Editing a minibinder against a Paenibacillus thioredoxin-like protein

The target is a thioredoxin-like fold domain-containing protein from Paenibacillus.

Target sequence: MSNDFLIDRTDKRVNIEYGSTGTIVFFMSKTCEKCDFTIISQYSKILYFKTYIFLDADEQFVNDIQQQFPSFQIQKSNLTVLNKELNVEAVPMVYALNKVGQIVGAGIFNTYDSLLRKISPLVEVFGTGRLSHESIS

Starting binder sequence: MKFELIDKDDDNTYYKADDDDLRISVYIIVIKITVYIVAYIKEKKAAIAFIYLDPDGGLESVGGNAKYEDLSEESKKKIEIAFKFVKDFVNQ

Here is the predicted structure of the unmutated complex.
Amino acid sequence: MSNDFLIDRTDKRVNIEYGSTGTIVFFMSKTCEKCDFTIISQYSKILYFKTYIFLDADEQFVNDIQQQFPSFQIQKSNLTVLNKELNVEAVPMVYALNKVGQIVGAGIFNTYDSLLRKISPLVEVFGTGRLSHESIS
Amino acid sequence: MKFELIDKDDDNTYYKADDDDLRISVYIIVIKITVYIVAYIKEKKAAIAFIYLDPDGGLESVGGNAKYEDLSEESKKKIEIAFKFVKDFVNQ
Repeated sequence: MSNDFLIDRTDKRVNIEYGSTGTIVFFMSKTCEKCDFTIISQYSKILYFKTYIFLDADEQFVNDIQQQFPSFQIQKSNLTVLNKELNVEAVPMVYALNKVGQIVGAGIFNTYDSLLRKISPLVEVFGTGRLSHESIS
Repeated sequence: MKFELIDKDDDNTYYKADDDDLRISVYIIVIKITVYIVAYIKEKKAAIAFIYLDPDGGLESVGGNAKYEDLSEESKKKIEIAFKFVKDFVNQ
């Protein structure tokens, strides 16, 4: 399966592994003062879409965030690559992708409410993003 | 059926049309120049979603748990009004 990071203006897709109810992709940086991971923590307690964090940070910080969000895929990256390959011009930023990887929501978020507005197209169709995946300990 | 502006910020513009049968949401994503339409069919408690790809690609059904062909002709007409609204916006 190809995992090209491609934003094609004609098909509006991001080439990663997608969730069946959609995918949330966060773009964050350690040096970004507005990059508030407590917003993502709040998201993680309420919504259950497949989730990536592309994170411009050193390896130790990436590991710390991975430990905080064990069910997310944390990918070490840098803002130059994100800008060039994914058209990420500022952080903190989010994409909401439908089940075929098309961008159906996008934008800068600085509160939980602004995050919800950006991912609303998935929430409207799929609620919390949970299908048959229930919390079973 | 009329679309009202619900919210607009630097990244997104959100319109909604709402009547007894349907709620149609239009999400215009400025950062990526994407237009996404969600039609929620109240009787079925189900949605169908469309994305505008580009002027040459038009609108494509890409999601949801309802089928367009199963909708009433009245519901299809309301969705076509949403398509026209989007086309007018894109061709500004």

All structures and binding outcomes here are computational estimates, and none has been measured.

The first mutant is D9Q+I29F+V62L. Binder loop residue D9 forms a salt bridge with target K118, while on the strands I29 rests against target V104 and V62 grazes target N98, K99 and Q102. The combination is predicted to bind far more weakly than the start. It yields no reliable pose, so the lost charge and the added bulk both remain suspects.

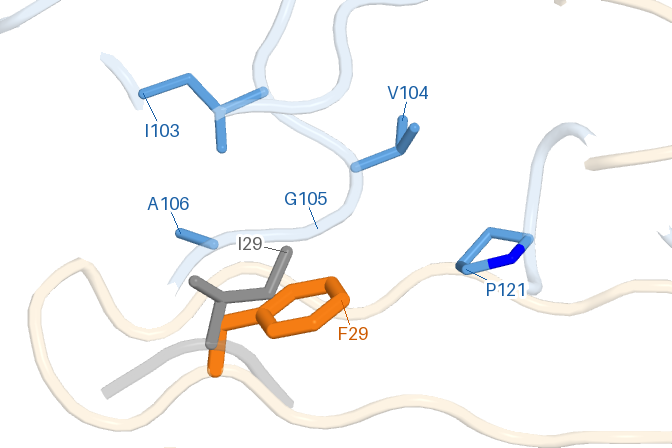
I29F near target V104, G105 and A106, with the old side chain gray, the new one orange and target residues blue. Throughout, dashed lines are the polar contacts of just the one model drawn; some don't hold up in repeat predictions, and the text doesn't count them.

Y40V replaces a tyrosine on the binder's fourth strand that has no lasting target contact. The edit is predicted to strengthen binding and is carried forward. V40 sits against target E124, which suggests that a compact, strand-friendly side chain fits here better than a large ring.

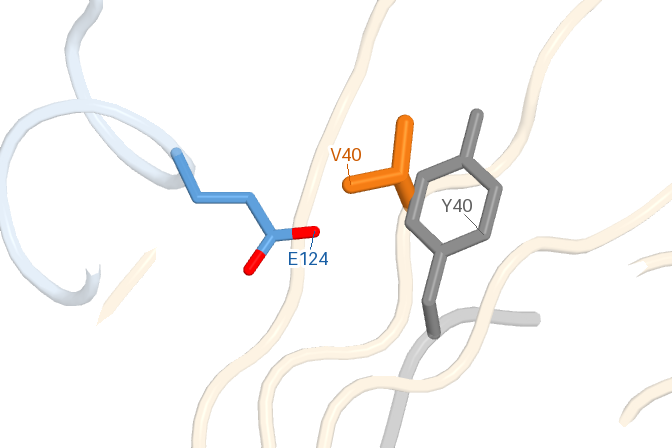
Y40V beside target E124.

Next comes I29E+A47G. Binder I29 now lies against target V104 and G105, and A47, on the fifth strand, skims target E124 and V125. This mutant comes out far behind in the prediction, with no dependable pose. A charge on a nonpolar patch could be costly, as could a flexible glycine within a strand.

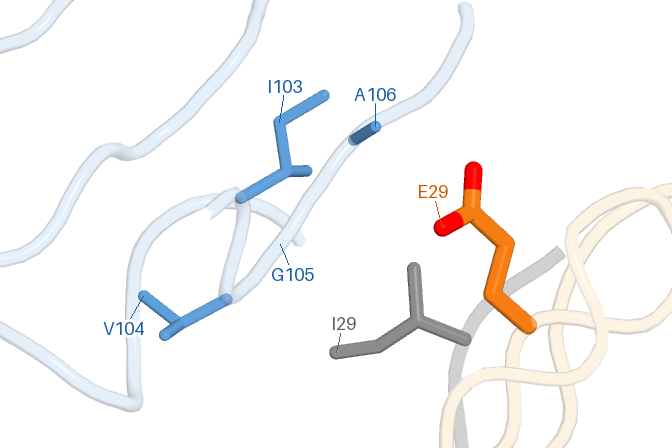
I29E near target I103, V104, G105 and A106.

V62I enlarges the sixth-strand valine that grazes target N98, K99 and Q102. It is predicted to weaken binding. I62 leans on target V100 and the binder shifts, so the extra methyl group may gain its contact at the expense of the overall fit.

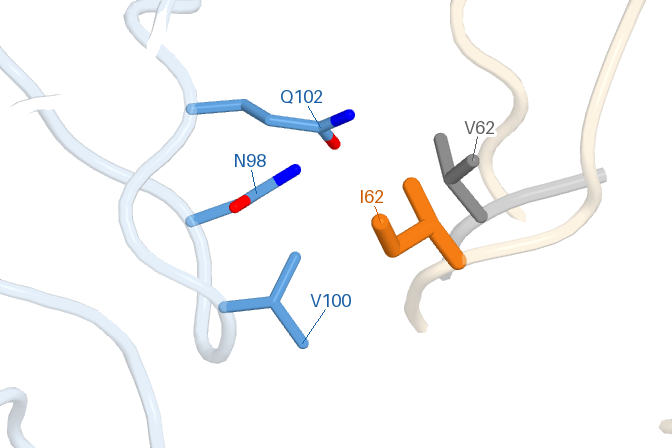
V62I with target N98, V100 and Q102.

L53N swaps a fifth-strand leucine, in light contact with target R9 and Q102, for a polar amide. The swap is predicted to diminish binding sharply, and no trustworthy pose emerges. Such faint contacts hardly explain the loss, though asparagine may support the binder's sheet less well.

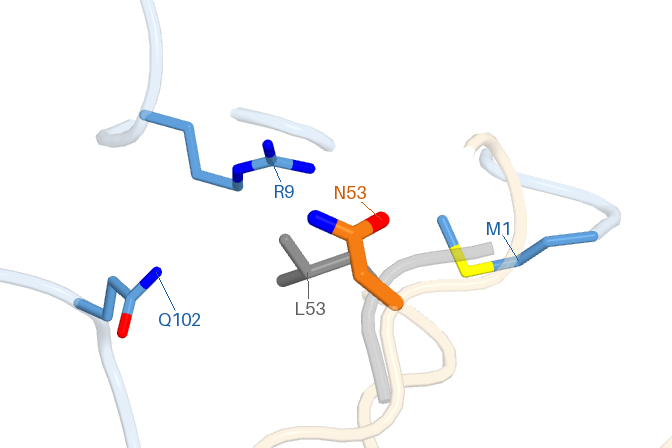
L53N laid onto the earlier pose, near target M1, R9 and Q102.

A47V adds bulk to the alanine that skims target E124 and V125. The mutant is predicted to bind more weakly than the best design so far. V47 presses on target V125 and the pose moves, perhaps because there is little spare room here.

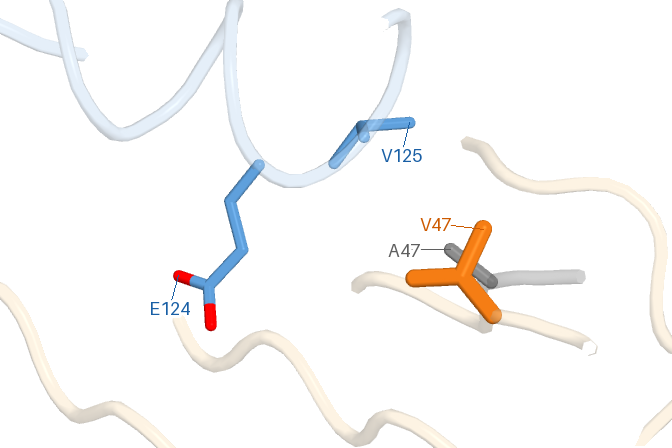
A47V beside target E124 and V125.

In R23G+I33K+A47N, third-strand R23 starts out salt-bridged to target E124, loop residue I33 brushes target F5, and A47 skims target E124 and V125. Together the edits come out behind in the prediction. G23 and K33 hold no steady contact, while N47 meets target V125. In the shifted pose, binder Y14 gains hydrogen bonds to the target backbone, but binder Y27 loses target S120. Crowding at 47 would fit A47V too, though it isn't isolated here.

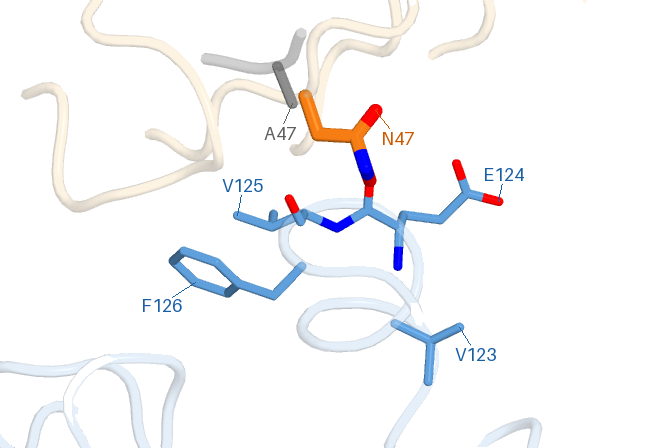
A47N near target V123, E124, V125 and F126.

T34V alters a fourth-strand threonine that hydrogen-bonds to the backbone of target I103. This is predicted to diminish binding. The binder shifts and V34 lies against target K12. Valine has much the same shape but no hydroxyl, so the missing hydrogen bond is a likely cause.

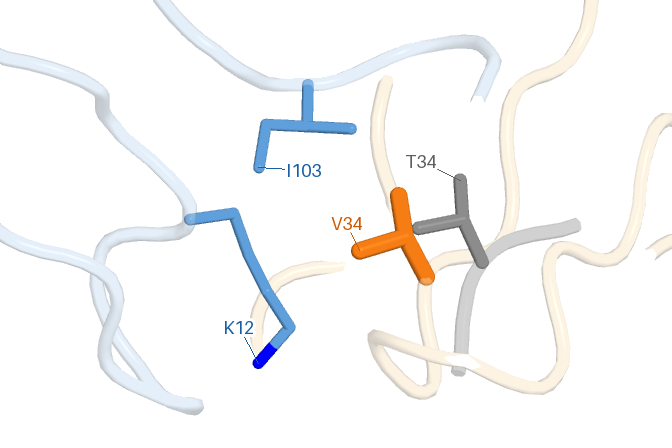
T34V with target K12 and I103.

Y27R+Y36M replaces tyrosines on neighboring binder strands. Y27 hydrogen-bonds to target S120 and E124 and lies over S120 and P121, while Y36 covers target V104 and P121. Predicted binding is much weaker, and the binder cannot be placed reliably. Flexible chains probably substitute poorly for rings around the target's proline, but either edit could be responsible.

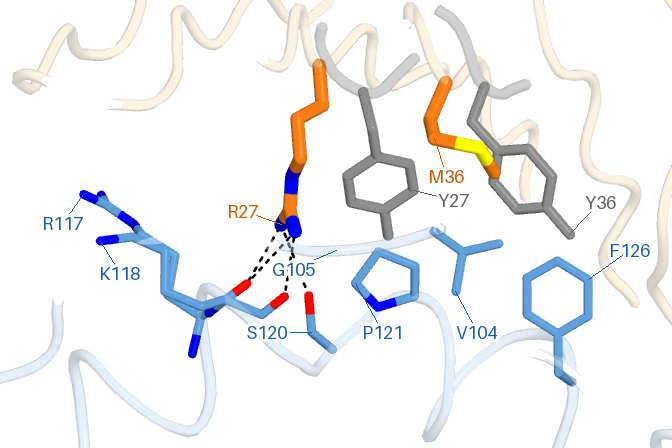
Y27R+Y36M around target V104, R117, S120 and P121.

K32G+V35K+D54E changes a loop residue and two strand residues, none in steady contact with the target at this stage. The mutant is predicted to bind more tightly and becomes the best design so far. Of the new residues, only G32 reaches the target, grazing E89. The pose shifts, bringing binder N12, I29 and I31 against target K118, A106 and Y95 respectively. Binder R23 loses its salt bridge, and binder I29 and Y36 leave target V104. The benefit looks indirect, possibly from a more pliable loop, and can't be assigned to one edit.

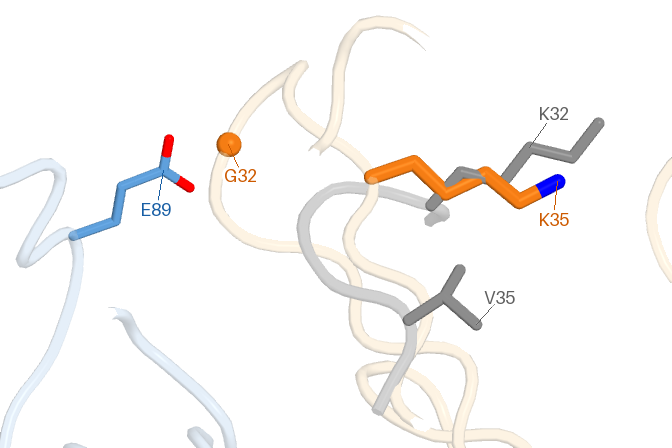
K32G+V35K with target E89, the old binder laid onto the new pose.

V40K+K42R edits the fourth strand, where V40 now nestles among target P121, E124 and V125, and K42 touches target E124. The pair is predicted to weaken binding greatly, leaving no credible pose. Despite the nearby acid, position 40 may need short nonpolar packing more than a positive charge.

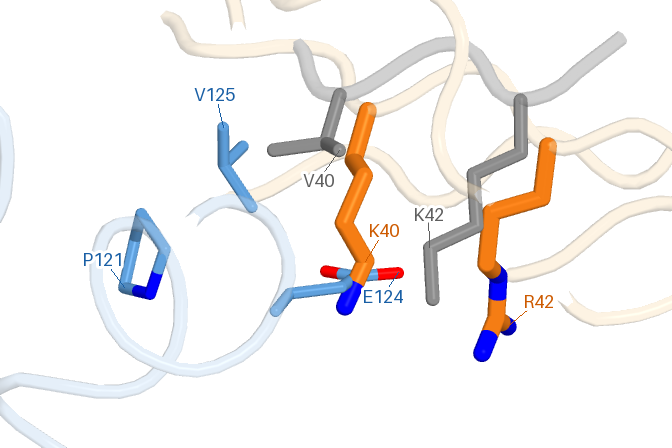
V40K+K42R laid onto the earlier pose, by target P121, E124 and V125.

V40H changes only that valine, set against target P121, E124 and V125. It comes out far behind in the prediction. H40 touches and hydrogen-bonds to target E124, but the binder shifts, its S25 and K42 lose their contacts with that glutamate, and its Y27 no longer rests on target S120. The new bond apparently costs more than it returns.

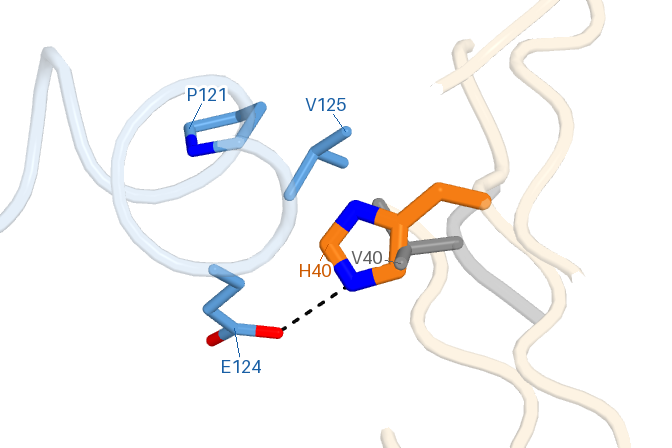
V40H with target P121, E124 and V125.

P55L+V90I edits a loop proline and a helix valine, neither in regular contact with the target. It is predicted to boost binding greatly, and both edits are kept. L55 merely brushes target Q102, and I90 has no steady contact. The binder resettles with its D7 against target R117 and its A49 and I51 against target V125, while its I31 leaves target Y95 and I103 and its V40 leaves target V125. Removing the proline may relax the loop, although the helix edit could also contribute.

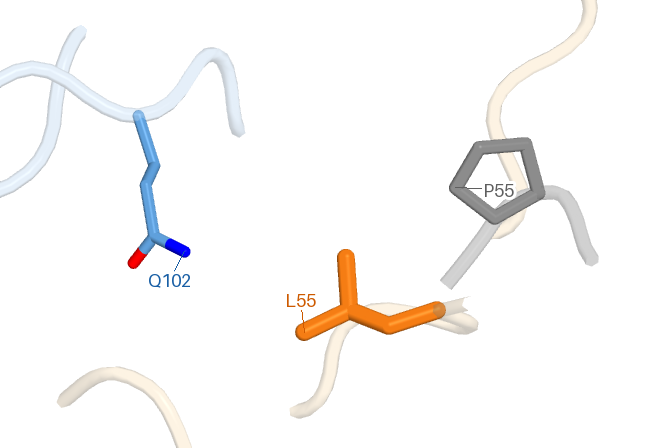
P55L near target Q102, the old binder laid onto the new pose.

In I28V+V40Y+L55A, third-strand I28 has no steady target partner, V40 meets target P121 and E124, and L55 brushes target Q102. The mutant is predicted to bind much more weakly. Y40 keeps the valine's partners, and V28 and A55 make no lasting contact. The pose moves, and binder S25 and Y27 lose their hydrogen bonds to target E124. That echoes V40H and points toward bulk at 40, without clearing the other edits.

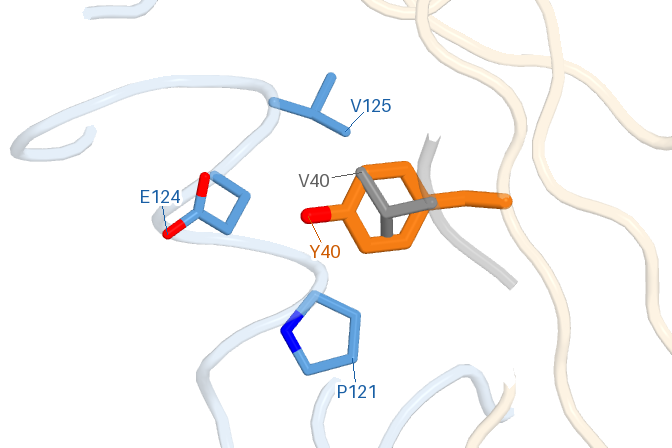
V40Y beside target P121, E124 and V125.

G32H+T34R+L53H comes next. Binder G32 grazes target E89, T34 now touches and hydrogen-bonds to target D8, and L53 rests on target Q102. Predicted binding weakens steeply. H32 reaches target N87 and hydrogen-bonds to target Y95, but R34 and H53 disengage, and in the shifted pose binder I51 and N65 lose target V125. Those losses plausibly outweigh the gains.

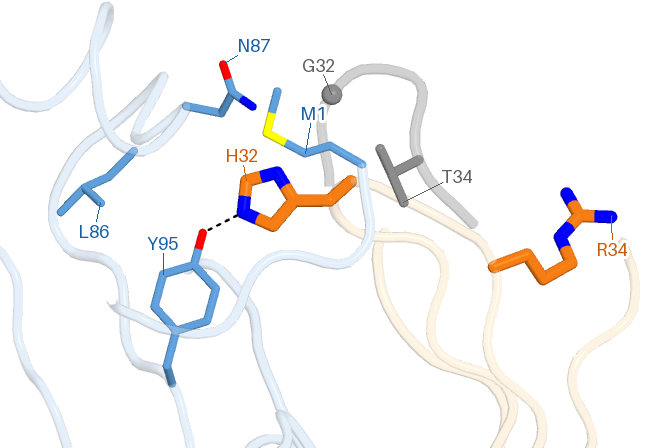
G32H+T34R near target N87 and Y95, the old binder laid onto the new pose.

D11I+V62A replaces a loop aspartate that touches target G107, hydrogen-bonds to the backbone of target I108 and pairs with target K118, plus a valine whose backbone bonds to target N98. Predicted binding is about unchanged, and the edits are not kept. I11 lies against target G107 and I108, so nonpolar packing may offset the lost polar bonds. A62 retains the backbone bond, which needs no particular side chain.

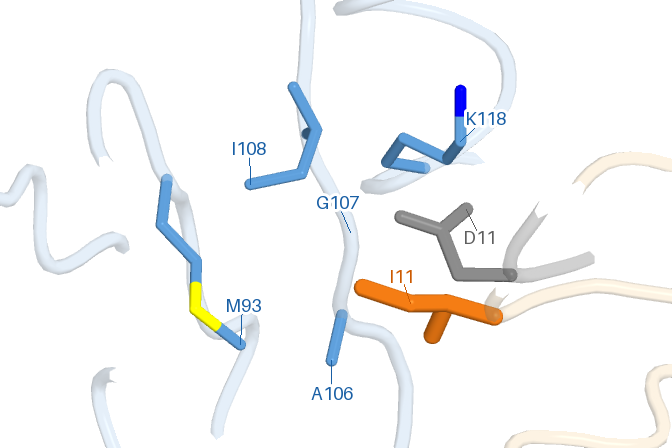
D11I among target G107, I108 and K118.

In D9E+S25A+Y27L, D9 initially pairs with target K118, third-strand S25 hydrogen-bonds to target E124, and Y27 engages target S120, P121 and E124. The mutant falls far behind in the prediction. E9 forms salt bridges with target R117 and K118, but A25 loses contact, L27 keeps only target P121, and binder D11 loses its partners. Removing the hydroxyls that hold target E124 is a likely cost, and E9 may also compete with D11.

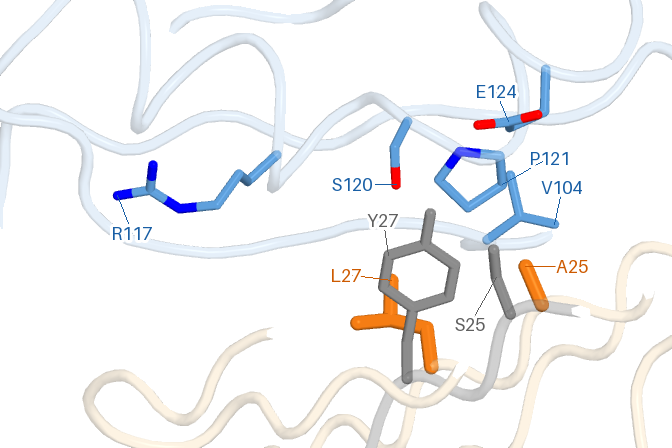
Y27L+S25A near target S120, P121 and E124.

T34K+V40R puts positive charges where T34 bonds to target D8 and V40 meets target P121 and E124. It is predicted to diminish binding severely. K34 only skims target N87. R40 touches target E124 and V125 and forms a salt bridge with the glutamate, which loses its hydrogen bonds to binder S25 and Y27. Again, a large residue at 40 seems to displace better partners, though T34K may share the blame.

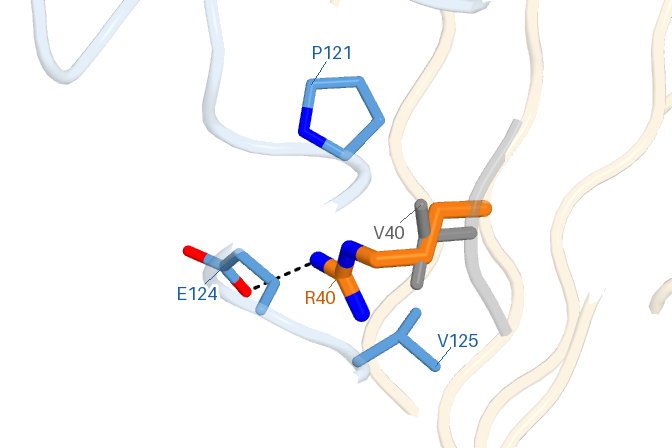
V40R with target P121, E124 and V125.

The best design overall is K32G+V35K+Y40V+D54E+P55L+V90I, which has a confidently modelled interface and is predicted to bind far more tightly than the start.

Final binder sequence: MKFELIDKDDDNTYYKADDDDLRISVYIIVIGITKYIVAVIKEKKAAIAFIYLELDGGLESVGGNAKYEDLSEESKKKIEIAFKFVKDFINQ

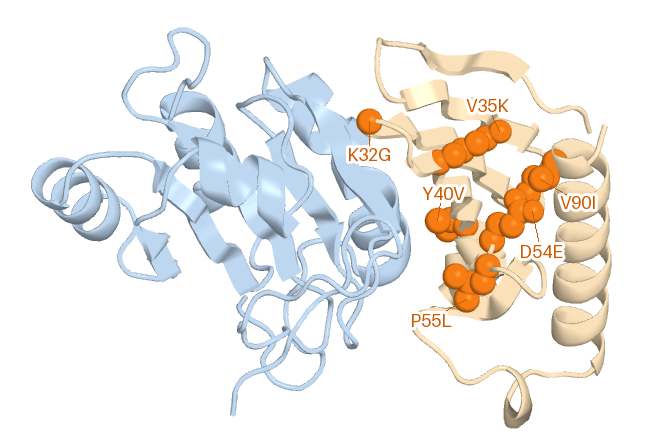
The final complex, with the target pale blue, the binder pale orange and side chains that differ from the start as orange spheres.

Against this target, the predictions favor a largely nonpolar sheet face, with binder I29, I31, Y36, V38, A49 and I51 covering target I103 to A106, P121 and V125. Beside it, they favor hydroxyls at binder S25 and Y27 bonding to target E124, and a compact valine at 40. Threonine suits binder position 34, and leucine suits 53. Acidic binder D7, D9 and D11 pair with target R117 and K118, although isoleucine at 11 is tolerated alongside V62A. Edits with little direct contact also deserve attention, since the sets containing K32G and P55L both improve predicted binding.

The predictions disfavor large or positive side chains at binder position 40, even ones that bond to target E124, and extra bulk at 47 or 62. Every mutant that replaces binder Y27 or I29 also fares much worse, though always with other edits present. Above all, they argue against gaining one attractive contact at the cost of the hydrogen bonds around target E124.